# A minibinder against a plant glutathione transferase

A loop phenylalanine stands out on the target, a glutathione transferase from a flowering plant. Two helices of a 70-residue minibinder meet around its ring. Every structure and binding effect described here is a computational prediction, not a measurement.

Target sequence: MVLKLYGLPMSTCTTRVMICLHEKDLEFELVPVDLFAQENKKPPFLAKNPFGKVPVLEDGDLTLFESRAITAYLAEKYKDSGSSNLIRHENLNESAAVKVWSEVESHEYDPVISQIVYQHLVAPMVGKSTDQTVIDANLEKLGKVLDVYDSRLSNTKYLAGDFFSLADLHHLPYTFYFMKTPWASLVYDRPHVKAWWDDISSRPAFQRVAVGMVFGGGGGGGGGGDGDGGGGGDGDDDQKK

Starting binder: GVPPKSVEMAKIVYDEIVEALKLLSKSLTEAKAIYAKLRDILKYVIDNPDTEKGKEKIKEFKTMVENSFQ

A model of the two together, with the target as the first chain:
Amino acid sequence: MVLKLYGLPMSTCTTRVMICLHEKDLEFELVPVDLFAQENKKPPFLAKNPFGKVPVLEDGDLTLFESRAITAYLAEKYKDSGSSNLIRHENLNESAAVKVWSEVESHEYDPVISQIVYQHLVAPMVGKSTDQTVIDANLEKLGKVLDVYDSRLSNTKYLAGDFFSLADLHHLPYTFYFMKTPWASLVYDRPHVKAWWDDISSRPAFQRVAVGMVFGGGGGGGGGGDGDGGGGGDGDDDQKK
Amino acid sequence: GVPPKSVEMAKIVYDEIVEALKLLSKSLTEAKAIYAKLRDILKYVIDNPDTEKGKEKIKEFKTMVENSFQ
Repeated sequence: MVLKLYGLPMSTCTTRVMICLHEKDLEFELVPVDLFAQENKKPPFLAKNPFGKVPVLEDGDLTLFESRAITAYLAEKYKDSGSSNLIRHENLNESAAVKVWSEVESHEYDPVISQIVYQHLVAPMVGKSTDQTVIDANLEKLGKVLDVYDSRLSNTKYLAGDFFSLADLHHLPYTFYFMKTPWASLVYDRPHVKAWWDDISSRPAFQRVAVGMVFGGGGGGGGGGDGDGGGGGDGDDDQKK
Repeated sequence: GVPPKSVEMAKIVYDEIVEALKLLSKSLTEAKAIYAKLRDILKYVIDNPDTEKGKEKIKEFKTMVENSFQ
């Protein structure tokens, strides 16, 4: 039975699922969704996901959406495949920690880091002005979240324990794009967060996917990550009224 | 025409796509097709910034980008 993944290979949520598939050594067919023609907003796709977003997974008769639910499903169903035990299903305390730190990613990390990435990388590409006030507020919030992470990671190698899990995996797409911004130092200046990022981003399953994460130019920055935060307004026709 | 800042962004993403196409495995053939389409769109924008078709192609690129970060 071939797993079908509907999405785009550079999309943050699609890459989250692709990383999981590679960690589990699962074969799949990537079915491109024509986002240029807004196929995701039309009735055939809306029958798969009523919110019109990628990714969608088909596993036989089962259709799933929400990338983090899809990764949890894959890790449970295919727990005996691949080299990684992503959910720690045989140890209740470990599996509970995976769930805790997966929820932390979804509720404390993603909403903050995604705003920074949108304003710095995405807004200029789509002809919108960067809102530095939004960036500054979310950089402050992200710093506080990363302080919590640095303390946690001083005690365990990964977020949920001394094992790589979905809790870590879920951070990879947005953190990769964040490291392309001038504020990568928020990660690098926290020694345990830095060690954690260097470790998880070096995994072969992620490296395969990262080749295709092409927005925003070359990879992460060096020291001095306080740059001026990037673009101002421009003369793009989409911003005229 | 296509604004100069949009042309510069197109060049940056075009270069990343060219490198990605060299490195993507055969097991991701459908991904390669998506990147090749993006490469061709961006190349057209870079080469034809003062045309109506250039404006149309940059809009296609922008739509794809916005939906990729939703």

Each candidate makes substitutions in the incumbent, the best binder so far, and is compared with it. Substitutions carry forward only when the candidate becomes the incumbent.

## Helix 2 and the binder's C-terminal end

Problem: What does I34K do in helix 2?

Solution: It makes a far poorer predicted binder. I34 rests against target L8, P9 and P32, and with lysine the model finds no reliable pose. In this background, a charge seems to suit that nonpolar patch poorly.

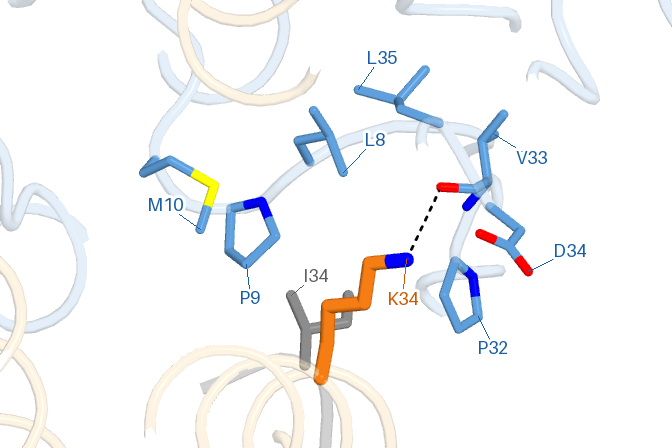
I34K is shown with the old side chain gray, the new one orange and target residues, including L8, P9 and P32, blue. In every panel, a dashed line is a polar contact in that particular model; the text counts only contacts that most of the models share.

Problem: How does F69L, in the terminal loop, fare?

Solution: It is computed to be strongly unfavorable. F69 nestles among target T12, V117, V122, Y177 and F215, whereas the candidate cannot be placed with confidence. Leucine is also hydrophobic, but probably cannot fill the ring's space.

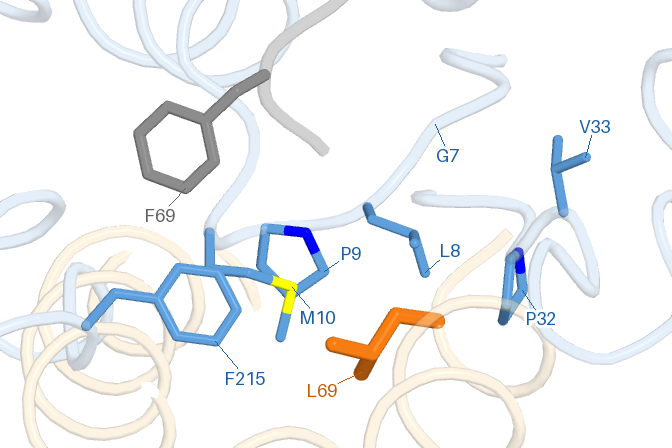
F69L is laid onto the earlier design's pose, with target L8, P9, M10 and F215.

Problem: What follows from M64L in helix 3?

Solution: The candidate is more likely to bind, by the model, and becomes the incumbent. Leucine keeps target L8 and F36 but trades target M10 and F215 for L35, while binder E66 gains packing against target V126. A less flexible hydrophobic side chain may cost less to hold in place.

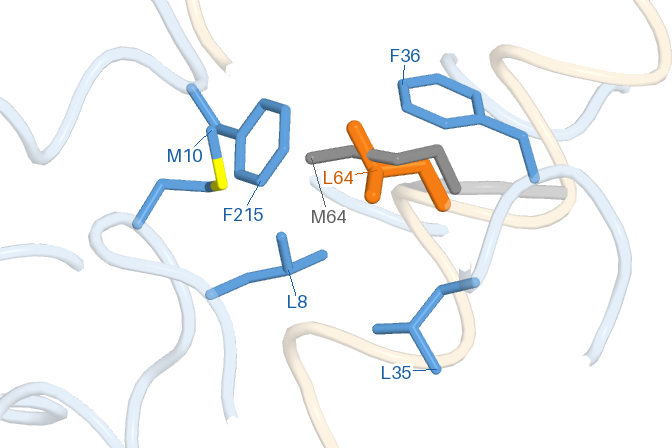
M64L appears with target L8, M10, L35, F36 and F215.

## Helix 1 and the turn into helix 2

Problem: How does K22I in helix 1 compare?

Solution: It is computed to be unfavorable. Neither residue steadily touches the target, yet binder I34 loses target P9, and binder F69 loses its backbone hydrogen bond to target Y174. The effect is presumably indirect.

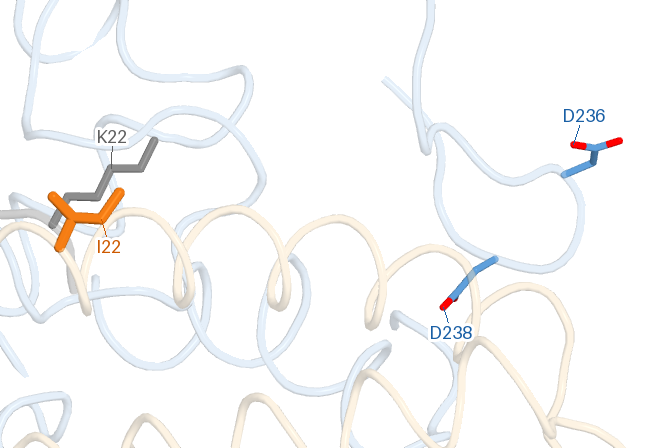
K22I is drawn with target D236 and D238.

Problem: What about E16N in the same helix?

Solution: By the model, binding is far less likely. In the starting design, E16 lies against target V214 and G217 and hydrogen-bonds to the backbone of target G218. The candidate has no convincing pose, perhaps because the shorter, neutral side chain cannot secure that loop in this background.

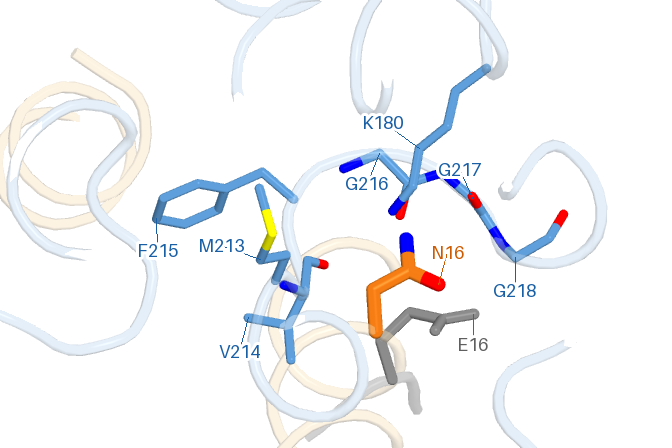
E16N is laid onto the earlier design's pose, with target V214, G217 and G218.

Problem: What does A31V do in helix 2?

Solution: The result is a much poorer predicted binder. Alanine sits against target P9, while valine only grazes target L30. The pose shifts, separating binder I34 from target L8 and binder F61 from target M125, and breaking binder S68's hydrogen bond to target S11. There is probably too little room for a branched side chain.

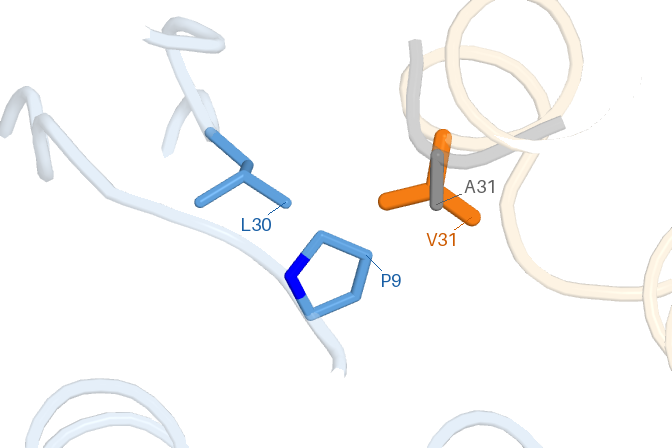
A31V appears with target P9 and L30.

Problem: How does S25Q fare in the loop after helix 1?

Solution: It is computed to be unfavorable. Neither residue holds a target contact, although binder F69 loses its hydrogen bond to target Y174. Local contacts offer no explanation.

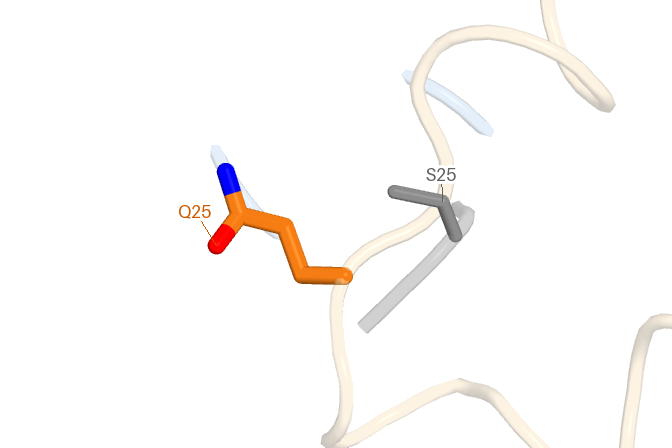
S25Q is shown with the old binder laid onto the new pose and no target residue close enough to draw.

## Along helix 3

Problem: What is the effect of I58F?

Solution: It gives a better predicted binder, the new incumbent. Isoleucine has no lasting contact, but the larger ring reaches target M125 and V126, plausibly burying more nonpolar surface. Binder S6 also gains hydrogen bonds to the target backbone at P124 and G127, though binder I34 and E66 lose packing on target P9 and V126, respectively.

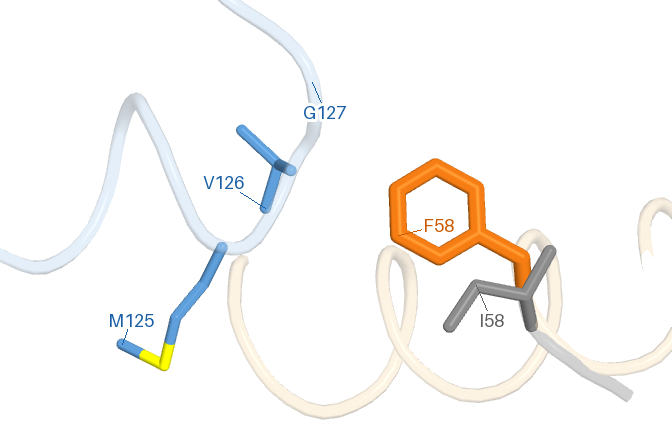
I58F is drawn with target M125, V126 and G127.

Problem: What does the charge reversal E66R do?

Solution: Predicted binding is about the same, so the incumbent stays. E66 only brushes target V126 and K128. Arginine packs against that valine but brings like charge near the lysine, and the two effects may cancel.

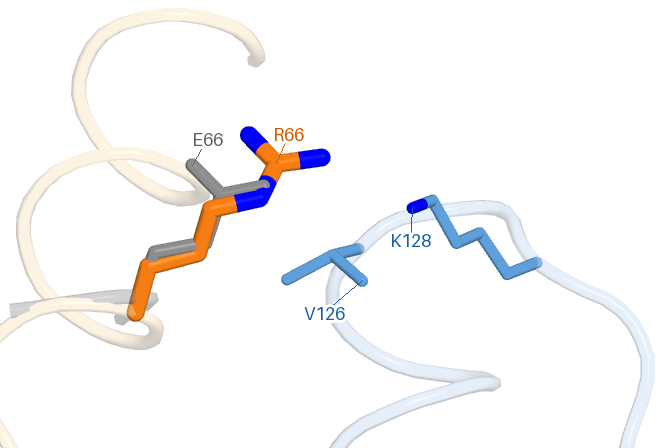
E66R appears with target V126 and K128.

Problem: How does E60I compare?

Solution: It is computed to be roughly neutral and is not kept. Isoleucine leans on target F36, which glutamate hardly reaches. Among other shifts, binder L38 loses that ring, suggesting that packing is merely redistributed.

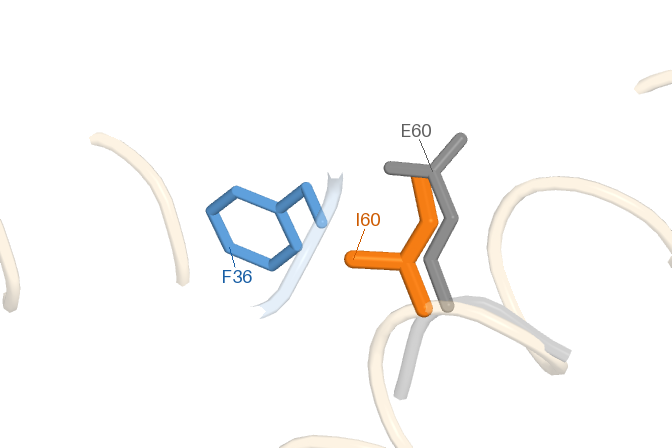
E60I is shown with target F36.

## Helices 1 and 2 and their connecting loop

Problem: What does S25P do in the loop?

Solution: It is computed to be favorable, and the candidate becomes the incumbent. Proline, like serine, makes no steady target contact. It may stiffen the loop in a useful shape, which glutamine would not do.

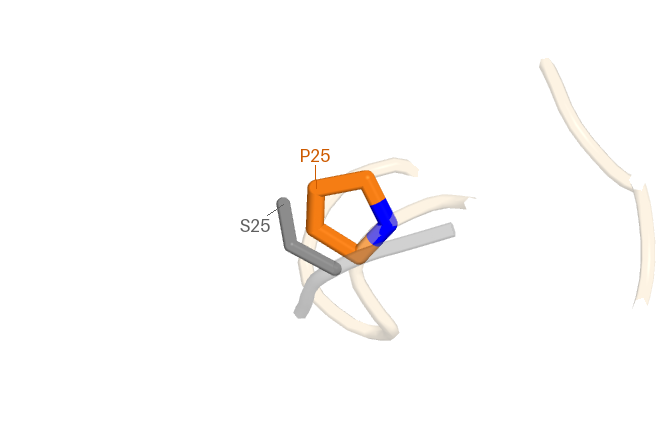
S25P is shown with no target residue within drawing range.

Problem: How does E16N fare in helix 1 of this incumbent?

Solution: The candidate is about as likely to bind, by the model, and E16 stays. Asparagine keeps target V214, gives up target G217 and hydrogen-bonds to the target backbone at V214 and G216. Binder I12 now meets target G217. Binder F58 and P25 may together let the complex tolerate a previously damaging substitution.

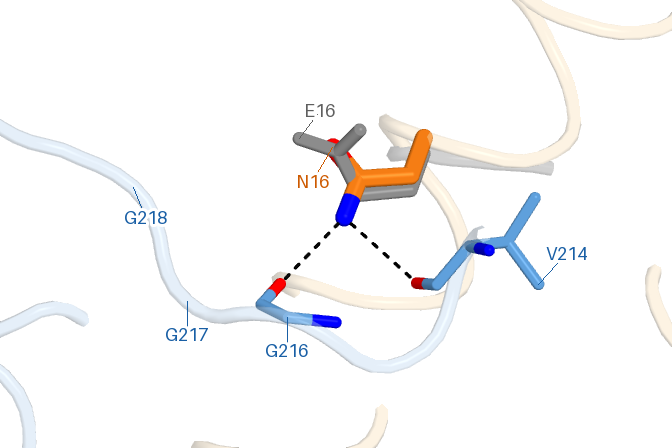
E16N appears with target V214, G216, G217 and G218.

Problem: What happens when I17T in helix 1 joins I34K in helix 2?

Solution: The pair yields a better predicted binder and is carried forward. Threonine only skims target V214, where isoleucine packs. K34 keeps its predecessor's contacts with target L8 and F36 and adds a salt bridge to target D34, while binder N67 gains a hydrogen bond to the backbone of target L35. Pairing the charge may explain why lysine now fits, but neither substitution is isolated in this background.

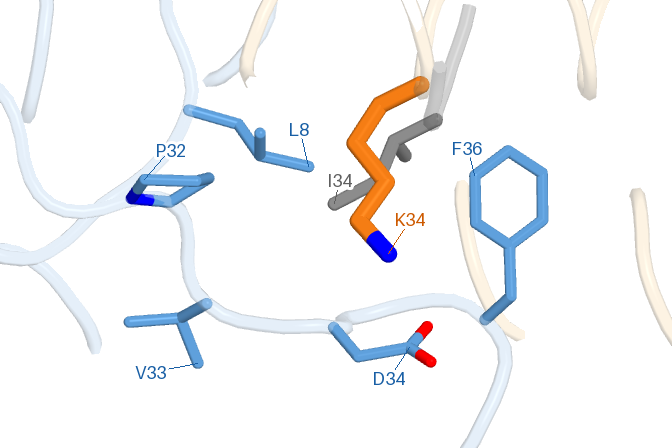
I34K is drawn with target L8, P32, D34 and F36.

## Across the binding face and back to the loop

Problem: What follows from K34I in helix 2 with K62S in helix 3?

Solution: Computed binding changes little, and the incumbent remains. I34 loses the salt bridge but still contacts target L8, D34 and F36. S62, like lysine, touches target V126. The bridge appears dispensable, although K62S could mask its loss.

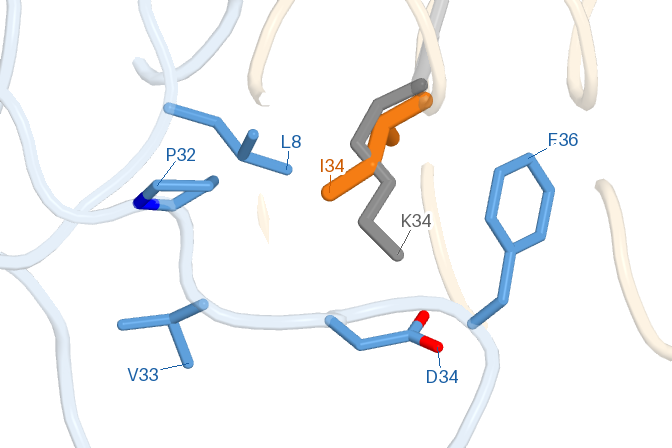
K34I appears with target L8, D34 and F36.

Problem: How do Y35A in helix 2 and F69L in the terminal loop fare together?

Solution: They are computed to be strongly unfavorable, leaving no dependable pose. Y35 contacts target P9, M10, G212 and V214, hydrogen-bonding to the target backbone at M10 and G212. F69 sits among target T12, V122, Y174, Y177 and F215. Both rings look like anchors, but F69L was already damaging alone, so the cost of Y35A is unknown.

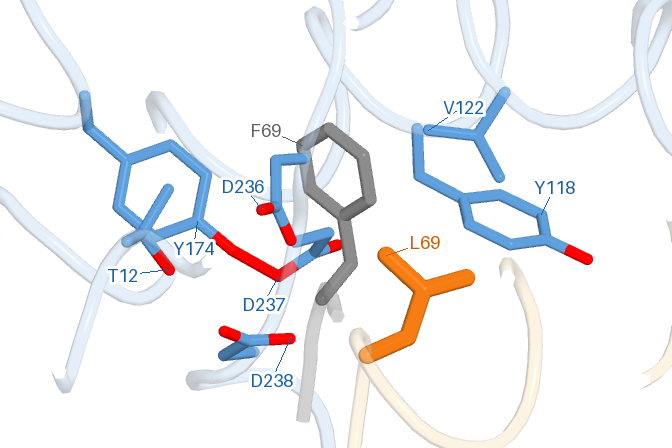
F69L is shown with target T12, Y118, V122 and Y174.

Problem: What does S27E do in the loop before helix 2?

Solution: Modelled binding is essentially unchanged, and S27 stays. Neither side chain steadily engages the target, so the added charge probably has no partner.

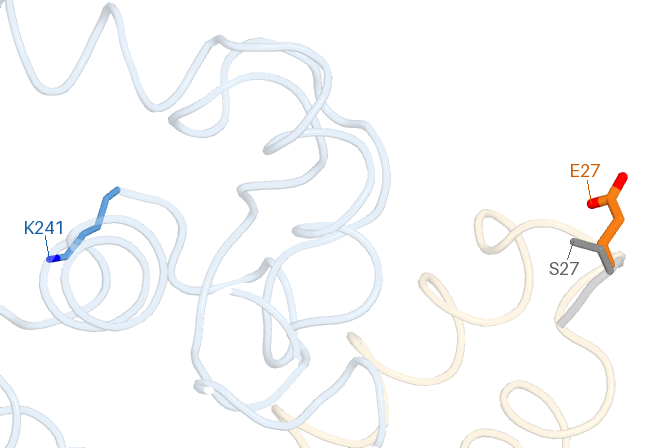
S27E is drawn with target K241.

Problem: What about L24H in the same loop?

Solution: It makes a comparable predicted binder and is not adopted. Histidine gives up leucine's contact with target V211, and binder L23 loses it too. Binder P25 takes up that contact and binder S27 hydrogen-bonds to the backbone of target R208, perhaps compensating.

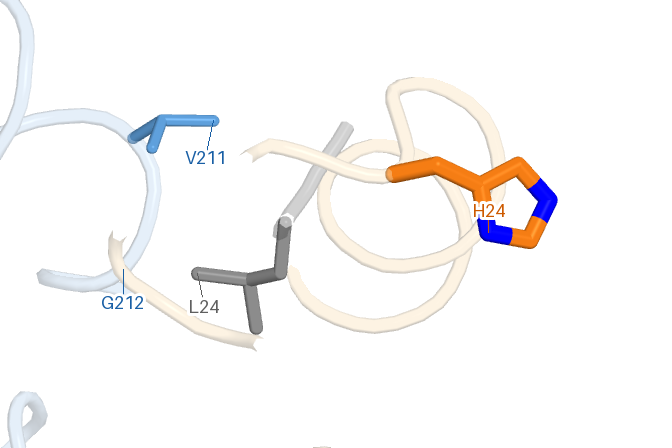
L24H appears with target V211 and G212.

## The whole interface

The best design carries I17T, S25P, I34K, I58F and M64L. It is a far better predicted binder than the start, with a confidently modelled interface.

Final binder: GVPPKSVEMAKIVYDETVEALKLLPKSLTEAKAKYAKLRDILKYVIDNPDTEKGKEKFKEFKTLVENSFQ

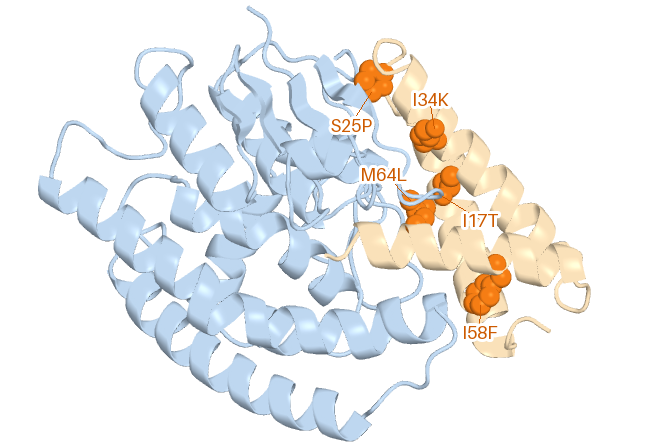
The final complex has the target pale blue, the binder pale orange and side chains that differ from the start as orange spheres.

The predictions favor a largely hydrophobic face. Binder position 69 prefers phenylalanine to leucine near target Y177 and F215, and position 58 prefers a ring that reaches target M125 and V126. Leucine at 64 joins binder L38 and I41 around target F36. Binder Y35 supplies packing and hydrogen bonds to the target backbone, though it is never varied alone. Proline suits position 25 without touching the target.

Position 34 accepts isoleucine, or lysine in a background where it pairs with target D34. Glutamate is the safer choice at 16, since asparagine also depends on background. The predictions argue against shrinking binder F69, enlarging A31 to valine, and placing isoleucine at 22 or glutamine at 25.